Mutations in a nanobody designed against a terminase small subunit

The target is the terminase small subunit from unclassified Dolichocephalovirinae.

Target sequence: MAKTAAARAKAAPANIVRGPARAESDSRSTEVAVPAAPAILTPEDFRTIGEALNGTHWQADIAKLLLCSKSQVTRYLNKSRGLTPLVARQMREILLDRIAELATLLEMEGMPNAESDETQDAIRTILTVCDDLQQQKA

Starting nanobody, numbered sequentially: EVQLVESGGGLVQPGGSLRLSCAASGYSFIAFNMGWYRQAPGKGREFVAAISIDGGTDYADSVKGRFTISRDNSKNTVYLQMNSLRAEDTAVYYCAALRVGRGLKQYWGQGTQVTVSS

Folding the sequences together gives this model.
Amino acid sequence: MAKTAAARAKAAPANIVRGPARAESDSRSTEVAVPAAPAILTPEDFRTIGEALNGTHWQADIAKLLLCSKSQVTRYLNKSRGLTPLVARQMREILLDRIAELATLLEMEGMPNAESDETQDAIRTILTVCDDLQQQKA
Amino acid sequence: EVQLVESGGGLVQPGGSLRLSCAASGYSFIAFNMGWYRQAPGKGREFVAAISIDGGTDYADSVKGRFTISRDNSKNTVYLQMNSLRAEDTAVYYCAALRVGRGLKQYWGQGTQVTVSS
Repeated sequence: MAKTAAARAKAAPANIVRGPARAESDSRSTEVAVPAAPAILTPEDFRTIGEALNGTHWQADIAKLLLCSKSQVTRYLNKSRGLTPLVARQMREILLDRIAELATLLEMEGMPNAESDETQDAIRTILTVCDDLQQQKA
Repeated sequence: EVQLVESGGGLVQPGGSLRLSCAASGYSFIAFNMGWYRQAPGKGREFVAAISIDGGTDYADSVKGRFTISRDNSKNTVYLQMNSLRAEDTAVYYCAALRVGRGLKQYWGQGTQVTVSS
């Protein structure tokens, strides 16, 4: 039904037509198959992820998870400090950890169908996929 | 298992200097952002400084210009040079490490006491 929207979000970054590839990242790469362009979040993406993870007052919590000051989070949001590929990787890892954590809630005592084979198989699959994605190099 | 051991704390007069060290062991080096936090008696732990894997630095406003964080990856050691020390810098200083890649995980040292007094 509406599942294709999520798949499109991850497939489009190199296809966004803002100009012919930022040649800057592609022209210097002579290595094999490693992605040419580093992933960088916009301030708006960074806010969207932070709010999804920790609600309206997310900045202090995200600063703790990133091991940085709350002021640094503010500097990312107001563009006085540029977001980096390292921060994008860190946010991806936080998201994957949260997905794994949420999946285990499906087996809480009192959760409908918590002990069913279908639920347990789904949890196992989600945890495996999250772990595999955590091992992926950017 | 990752272990962090701080050293270099002590008693110093206002205006003086100290250099803290944090030796890290039990990990593959290069995959850690490193930082310093401090805790005064009866207060919460507060951010002091951090240095990322890529060398970027971040400082609390209260220490900017006086403290400098650095790292020596060949020694698995992070340093905090503290100059122009003030009484309000008195605290236990903790080294922290953030593993990046394979899931984020934080590690903490046991702390080293810094006392700034006349």

All structures and binding effects described here are computed predictions, not experimental measurements.

The first variant is N33P+G35H+L104F. In the nanobody, Asn33 and Gly35 only graze the surface around target Leu67, while Leu104 in CDR3 rests against target Gln90, Glu93 and Ile94. Computed binding falls sharply relative to the starting design. No reliable pose emerges, and the three effects cannot be separated.

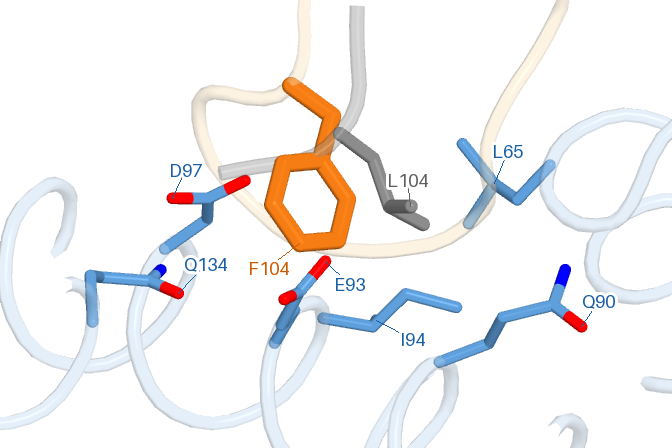
L104F is overlaid on the earlier pose near target Gln90, Glu93 and Ile94, with the old side chain gray, the new orange and target residues blue. In every panel, a dashed line is a polar contact in that particular model; the text counts only contacts that most of the models share.

D54S+L98V+L104E changes Leu104 together with Asp54, which brushes target Leu86, and Leu98, which contacts target Leu66 and Leu67. The calculation strongly disfavors it. The binding mode is uncertain, but a glutamate near target Glu93 and Asp97 could suffer charge repulsion.

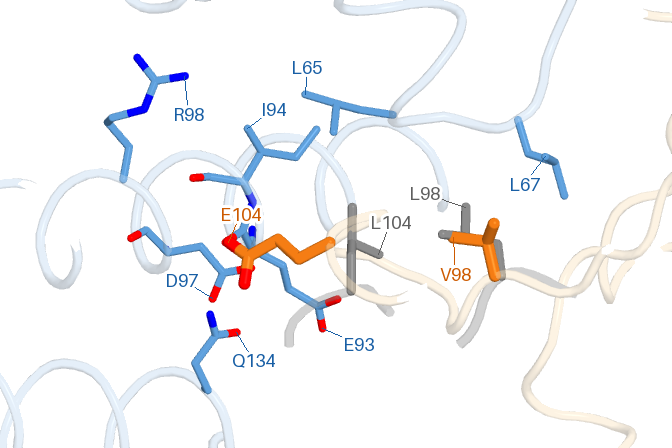
L98V+L104E is overlaid on the earlier pose near target Leu67, Glu93 and Asp97.

L104Y alone replaces the leucine lying against target Gln90, Glu93 and Ile94. The modelled interface improves, and this variant becomes the baseline. The tyrosine contacts target Leu65, Glu93, Ile94 and Asp97 and hydrogen-bonds to the Leu65 backbone. Its broad ring and hydroxyl probably suit this partly polar patch, outweighing a lost hydrogen bond between Gly103 and target Gln134.

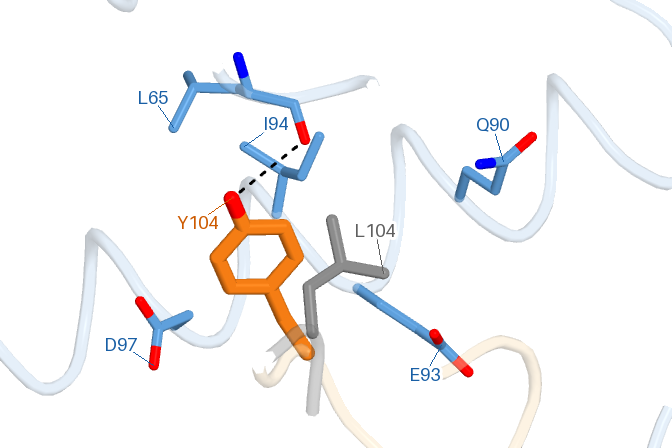
L104Y is shown with target Leu65, Glu93, Ile94 and Asp97.

D58E+Q106E alters two polar contacts. Asp58 in CDR2 hydrogen-bonds to target Ser69 and forms a salt bridge with target Arg75, while Gln106 in CDR3 bonds to the target backbone at Lys64 and Leu65. The predicted effect is strongly negative, leaving no dependable pose. Glutamate's extra length may disrupt the geometry at position 58, although neither mutation is isolated.

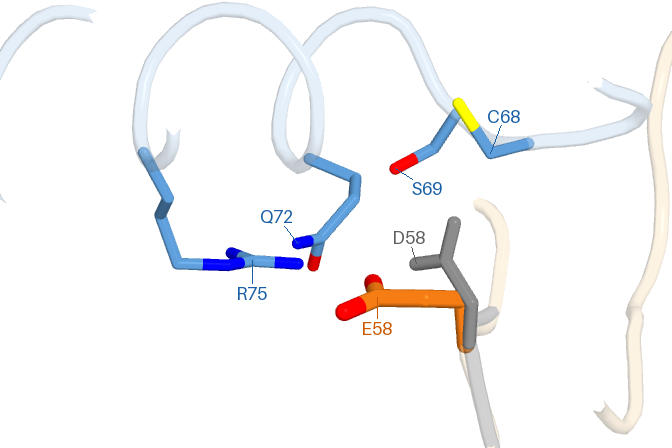
D58E is overlaid on the earlier pose near target Ser69 and Arg75.

In F32L+S52D+L98I, Phe32 and Ser52 start without stable target contacts, whereas Leu98 meets target Leu66 and Leu67. The variant is expected to be a stronger binder, and all three mutations are carried forward. Asp52 now reaches target Leu86, Ile98 keeps both leucine contacts, and Leu32 stays off the interface. The added contact or isoleucine's stiffer, branched shape may account for the gain.

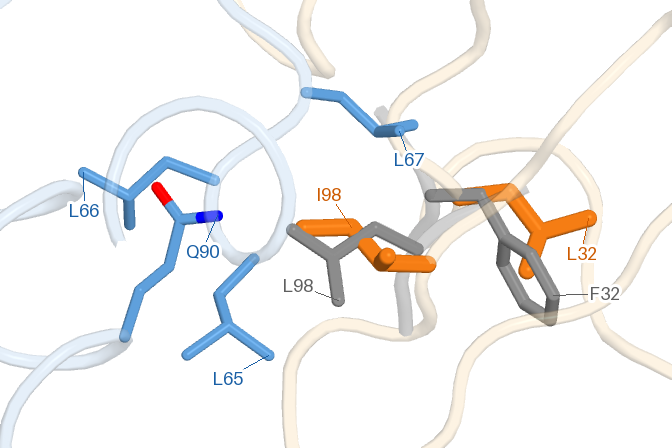
F32L+L98I is shown with target Leu66 and Leu67.

A97K+Q106N enlarges Ala97, which skims target Leu67, and shortens Gln106, which bonds to the backbone of target Lys64. The modelled interface deteriorates severely. No clear pose remains, possibly because a long, charged lysine fits poorly beside the hydrophobic contact.

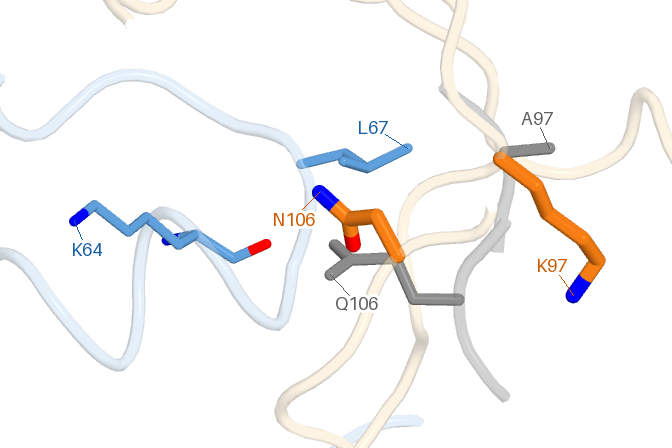
A97K+Q106N is overlaid on the earlier pose near target Lys64 and Leu67.

G103S adds a side chain to a CDR3 glycine that lightly touches target Glu93 and Gln134. Computed binding goes down. Serine contacts target Gln134, but nanobody Val100 loses target Leu86 and Arg89, suggesting that the loop shifts at a net cost.

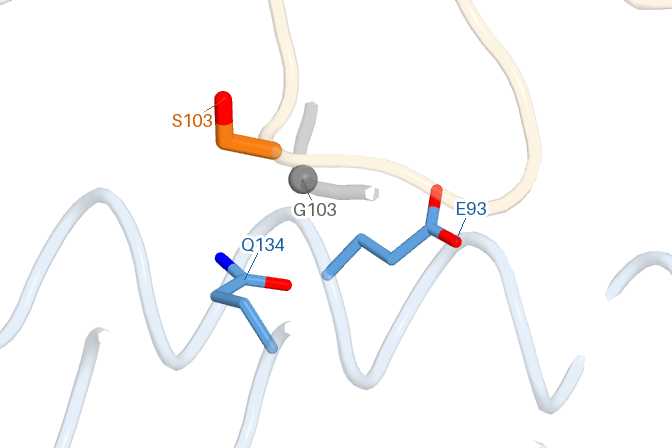
G103S is shown with target Glu93 and Gln134.

G35P replaces the CDR1 glycine at the edge of target Leu67. The calculation disfavors the change. Proline gains contact with that leucine, yet nanobody Asp52 and Ile53 both lose target Leu86, perhaps because the constrained backbone displaces CDR2.

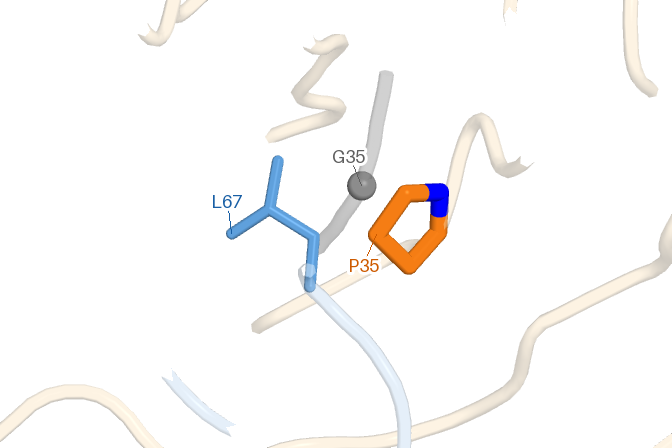
G35P is shown with target Leu67.

D52S+I98L+Y104G reverts the residues facing target Leu86, Leu66 and Leu67, and removes the ring lying on target Leu65, Glu93 and Ile94. A weaker binder is expected. Leu98 keeps its partners, but Ser52 only grazes target Leu86 and Gly104 has no stable contact. The missing ring is a likely contributor.

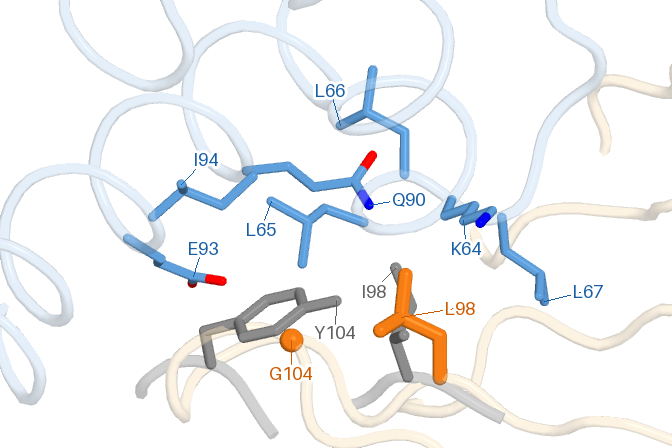
I98L+Y104G is shown with target Leu65, Leu66, Leu67 and Ile94.

D58G+I98V removes the carboxylate that engages target Ser69 and Arg75 and trims the side chain covering target Leu66 and Leu67. The predicted effect is negative. Gly58 makes no lasting contact and Val98 retains only target Leu67, so both polar and hydrophobic losses may matter.

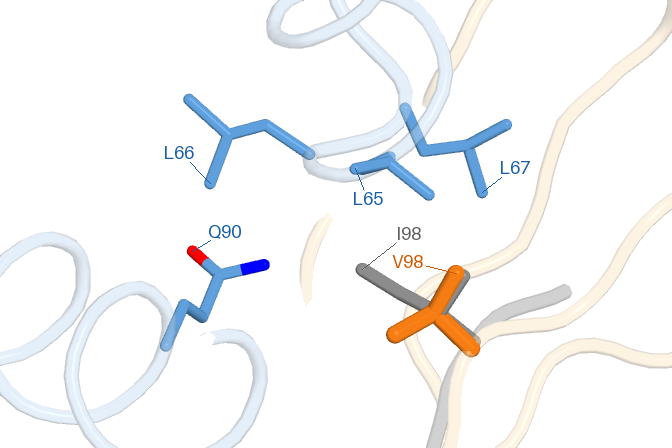
I98V is shown with target Leu66 and Leu67.

D52L+I98L+Y104G puts leucine in place of the aspartate beside target Leu86, and again changes the two CDR3 residues that cover target Leu65 to Leu67. Computed binding declines. Both new leucines preserve their positions' contacts, while Gly104 loses those of tyrosine. New CDR2 contacts with target Leu67, Arg81 and Leu86 apparently fail to compensate.

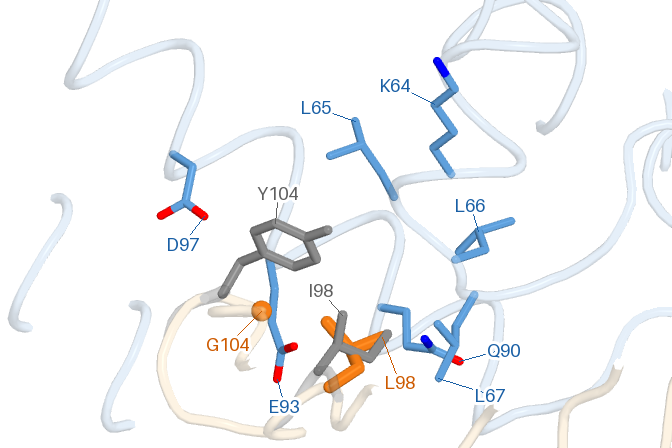
I98L+Y104G is shown with target Leu65, Leu67 and Glu93.

G103I places a bulky, branched residue at the glycine bordering target Glu93 and Gln134. It is heavily disfavored by the calculation and yields no reliable pose. Together with the serine result, this suggests that the loop needs glycine's small size or backbone freedom here.

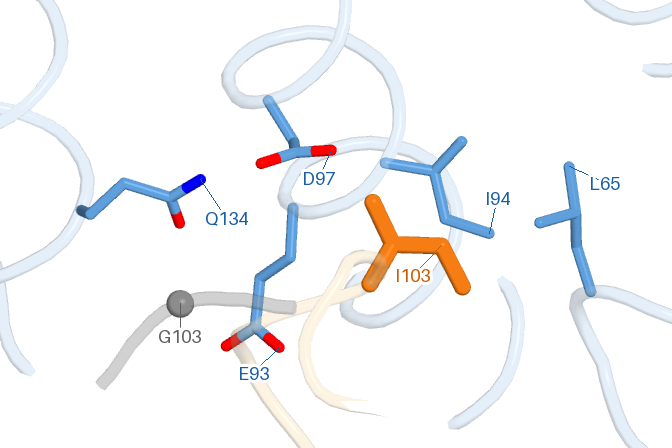
G103I is overlaid on the earlier pose near target Glu93 and Gln134.

D58G+A96P+I98V adds a proline to the earlier pair of truncations, replacing an alanine that contacts target Leu67. Computed binding drops steeply, with no settled pose. The pair alone costs less, so proline probably does further harm by distorting the base of CDR3.

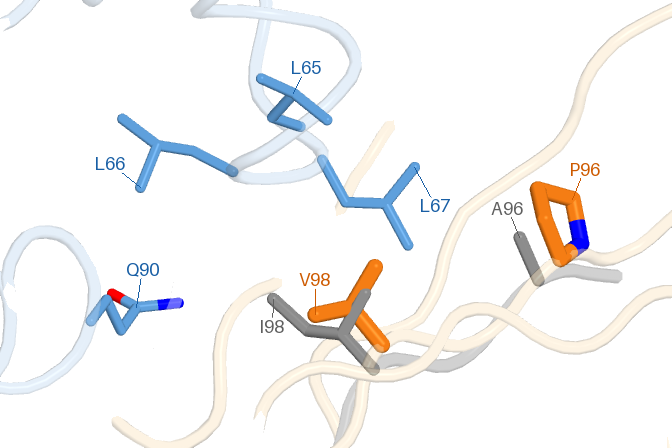
A96P+I98V is shown with target Leu66 and Leu67.

D54Y+I98P+G101L affects Asp54 near target Leu86, Ile98 on target Leu66 and Leu67, and Gly101, whose backbone bonds to target Glu93. The variant is expected to be a much weaker binder. Without a trustworthy pose the cause is unresolved, though either CDR3 mutation could reshape the loop.

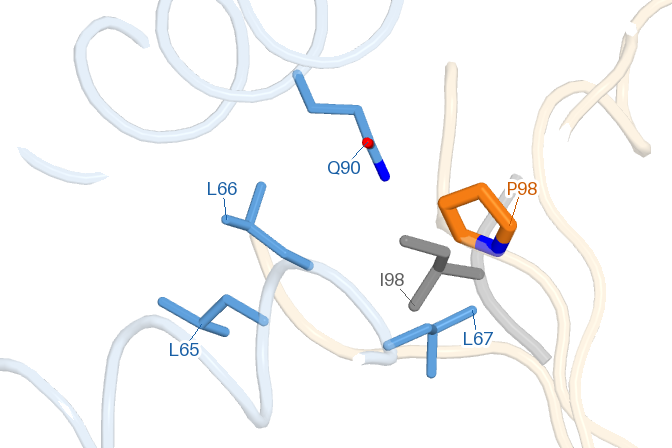
I98P is shown with target Leu66 and Leu67.

S28T+Y104G pairs a conservative CDR1 mutation outside the interface with removal of the tyrosine on target Leu65, Glu93 and Ile94. The modelled interface deteriorates greatly and no pose is well defined. Every variant carrying Gly104 fares poorly, which implicates the lost ring, but the contacts do not explain the larger drop here.

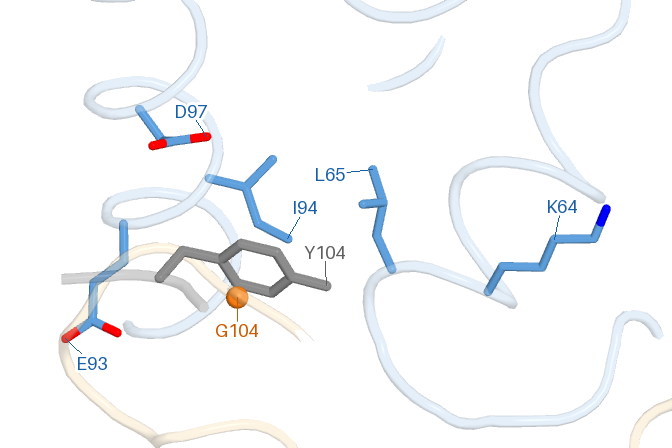
Y104G is overlaid on the earlier pose near target Leu65, Glu93 and Ile94.

D52M+Q106E changes the aspartate against target Leu86 and the glutamine bonded to the backbone of target Lys64. Computed binding goes up, and both mutations join the baseline. Met52 spans target Leu67 and Leu86, which also gain contacts from nanobody Ala50 and Asp54, respectively. Glu106 has no stable partner, Ile98 loses target Leu66, and Tyr104 gives up target Glu93 and its hydrogen bond to target Leu65. A flexible hydrophobic bridge between two leucines plausibly outweighs these losses, although methionine is not tested alone. The tolerance of Glu106 also points to D58E as the likelier liability in D58E+Q106E.

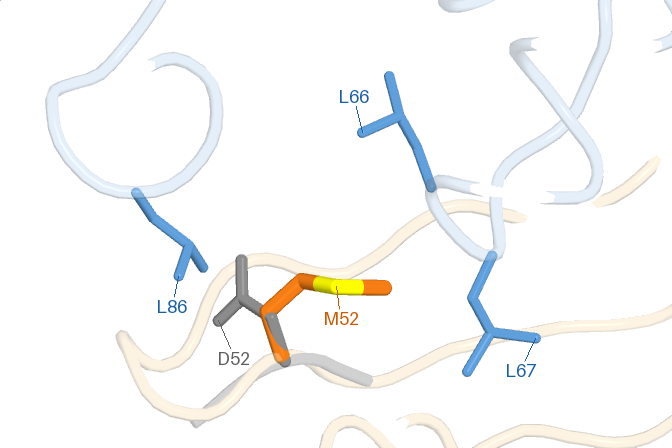
D52M is shown with target Leu66, Leu67 and Leu86.

N33W enlarges a CDR1 residue in marginal contact with target Leu66, Leu67, Leu86 and Gln90. The predicted effect is sharply negative, and no convincing pose is found. Despite the hydrophobic surroundings, there is probably too little room for tryptophan.

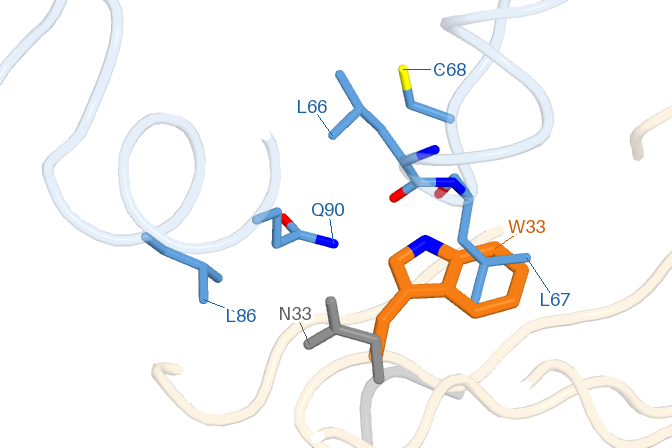
N33W is overlaid on the earlier pose near target Leu66, Leu67 and Leu86.

A31S+G101Q changes Ala31, which lacks stable target contacts, and Gly101, the backbone partner of target Glu93. Computed binding is essentially unchanged, so the baseline stays. Ser31 remains unengaged and Gln101 only brushes target Arg89 and Glu93. A new backbone hydrogen bond from Gly103 to target Glu93 may replace the lost one.

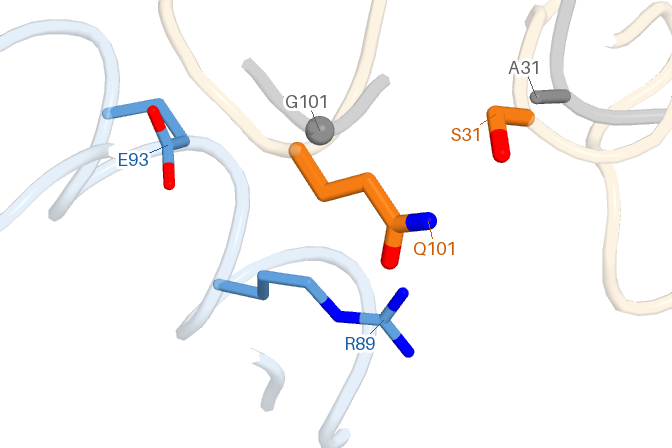
A31S+G101Q is shown with target Arg89 and Glu93.

The best design overall carries F32L+S52M+L98I+L104Y+Q106E relative to the start. It is expected to be a much stronger binder than the starting nanobody, and its interface is modelled with moderate confidence.

Final sequence: EVQLVESGGGLVQPGGSLRLSCAASGYSFIALNMGWYRQAPGKGREFVAAIMIDGGTDYADSVKGRFTISRDNSKNTVYLQMNSLRAEDTAVYYCAAIRVGRGYKEYWGQGTQVTVSS

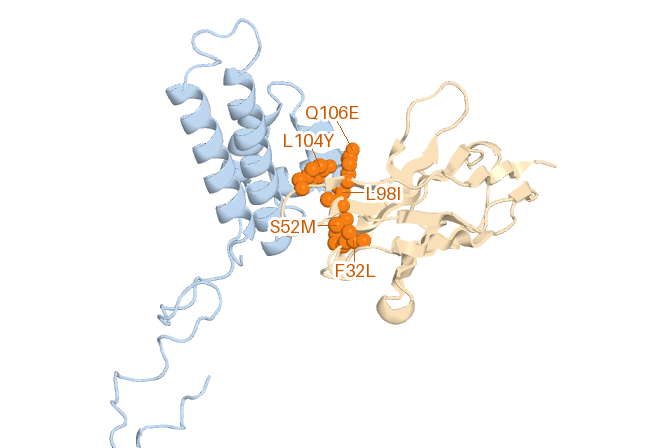
The final complex shows the target in pale blue and the nanobody in pale orange, with mutated side chains as orange spheres.

Against this target, the predictions favor hydrophobic coverage of its Leu67 and Leu86. Nanobody Tyr37, Ala50 and Ile98 surround the first, Ile53 and Val100 cover the second, and Met52 links the two. They also favor tyrosine at nanobody position 104, against target Leu65 and Ile94, and appear to prefer a short acidic side chain at position 58 for target Ser69 and Arg75. Glycine is best kept at nanobody position 103, with tryptophan at 33 and proline at 35 avoided. On the less direct evidence of combined mutations, the calculation also disfavors proline at 96 or 98, glycine or glutamate at 104, and lengthening or removing the Asp58 side chain.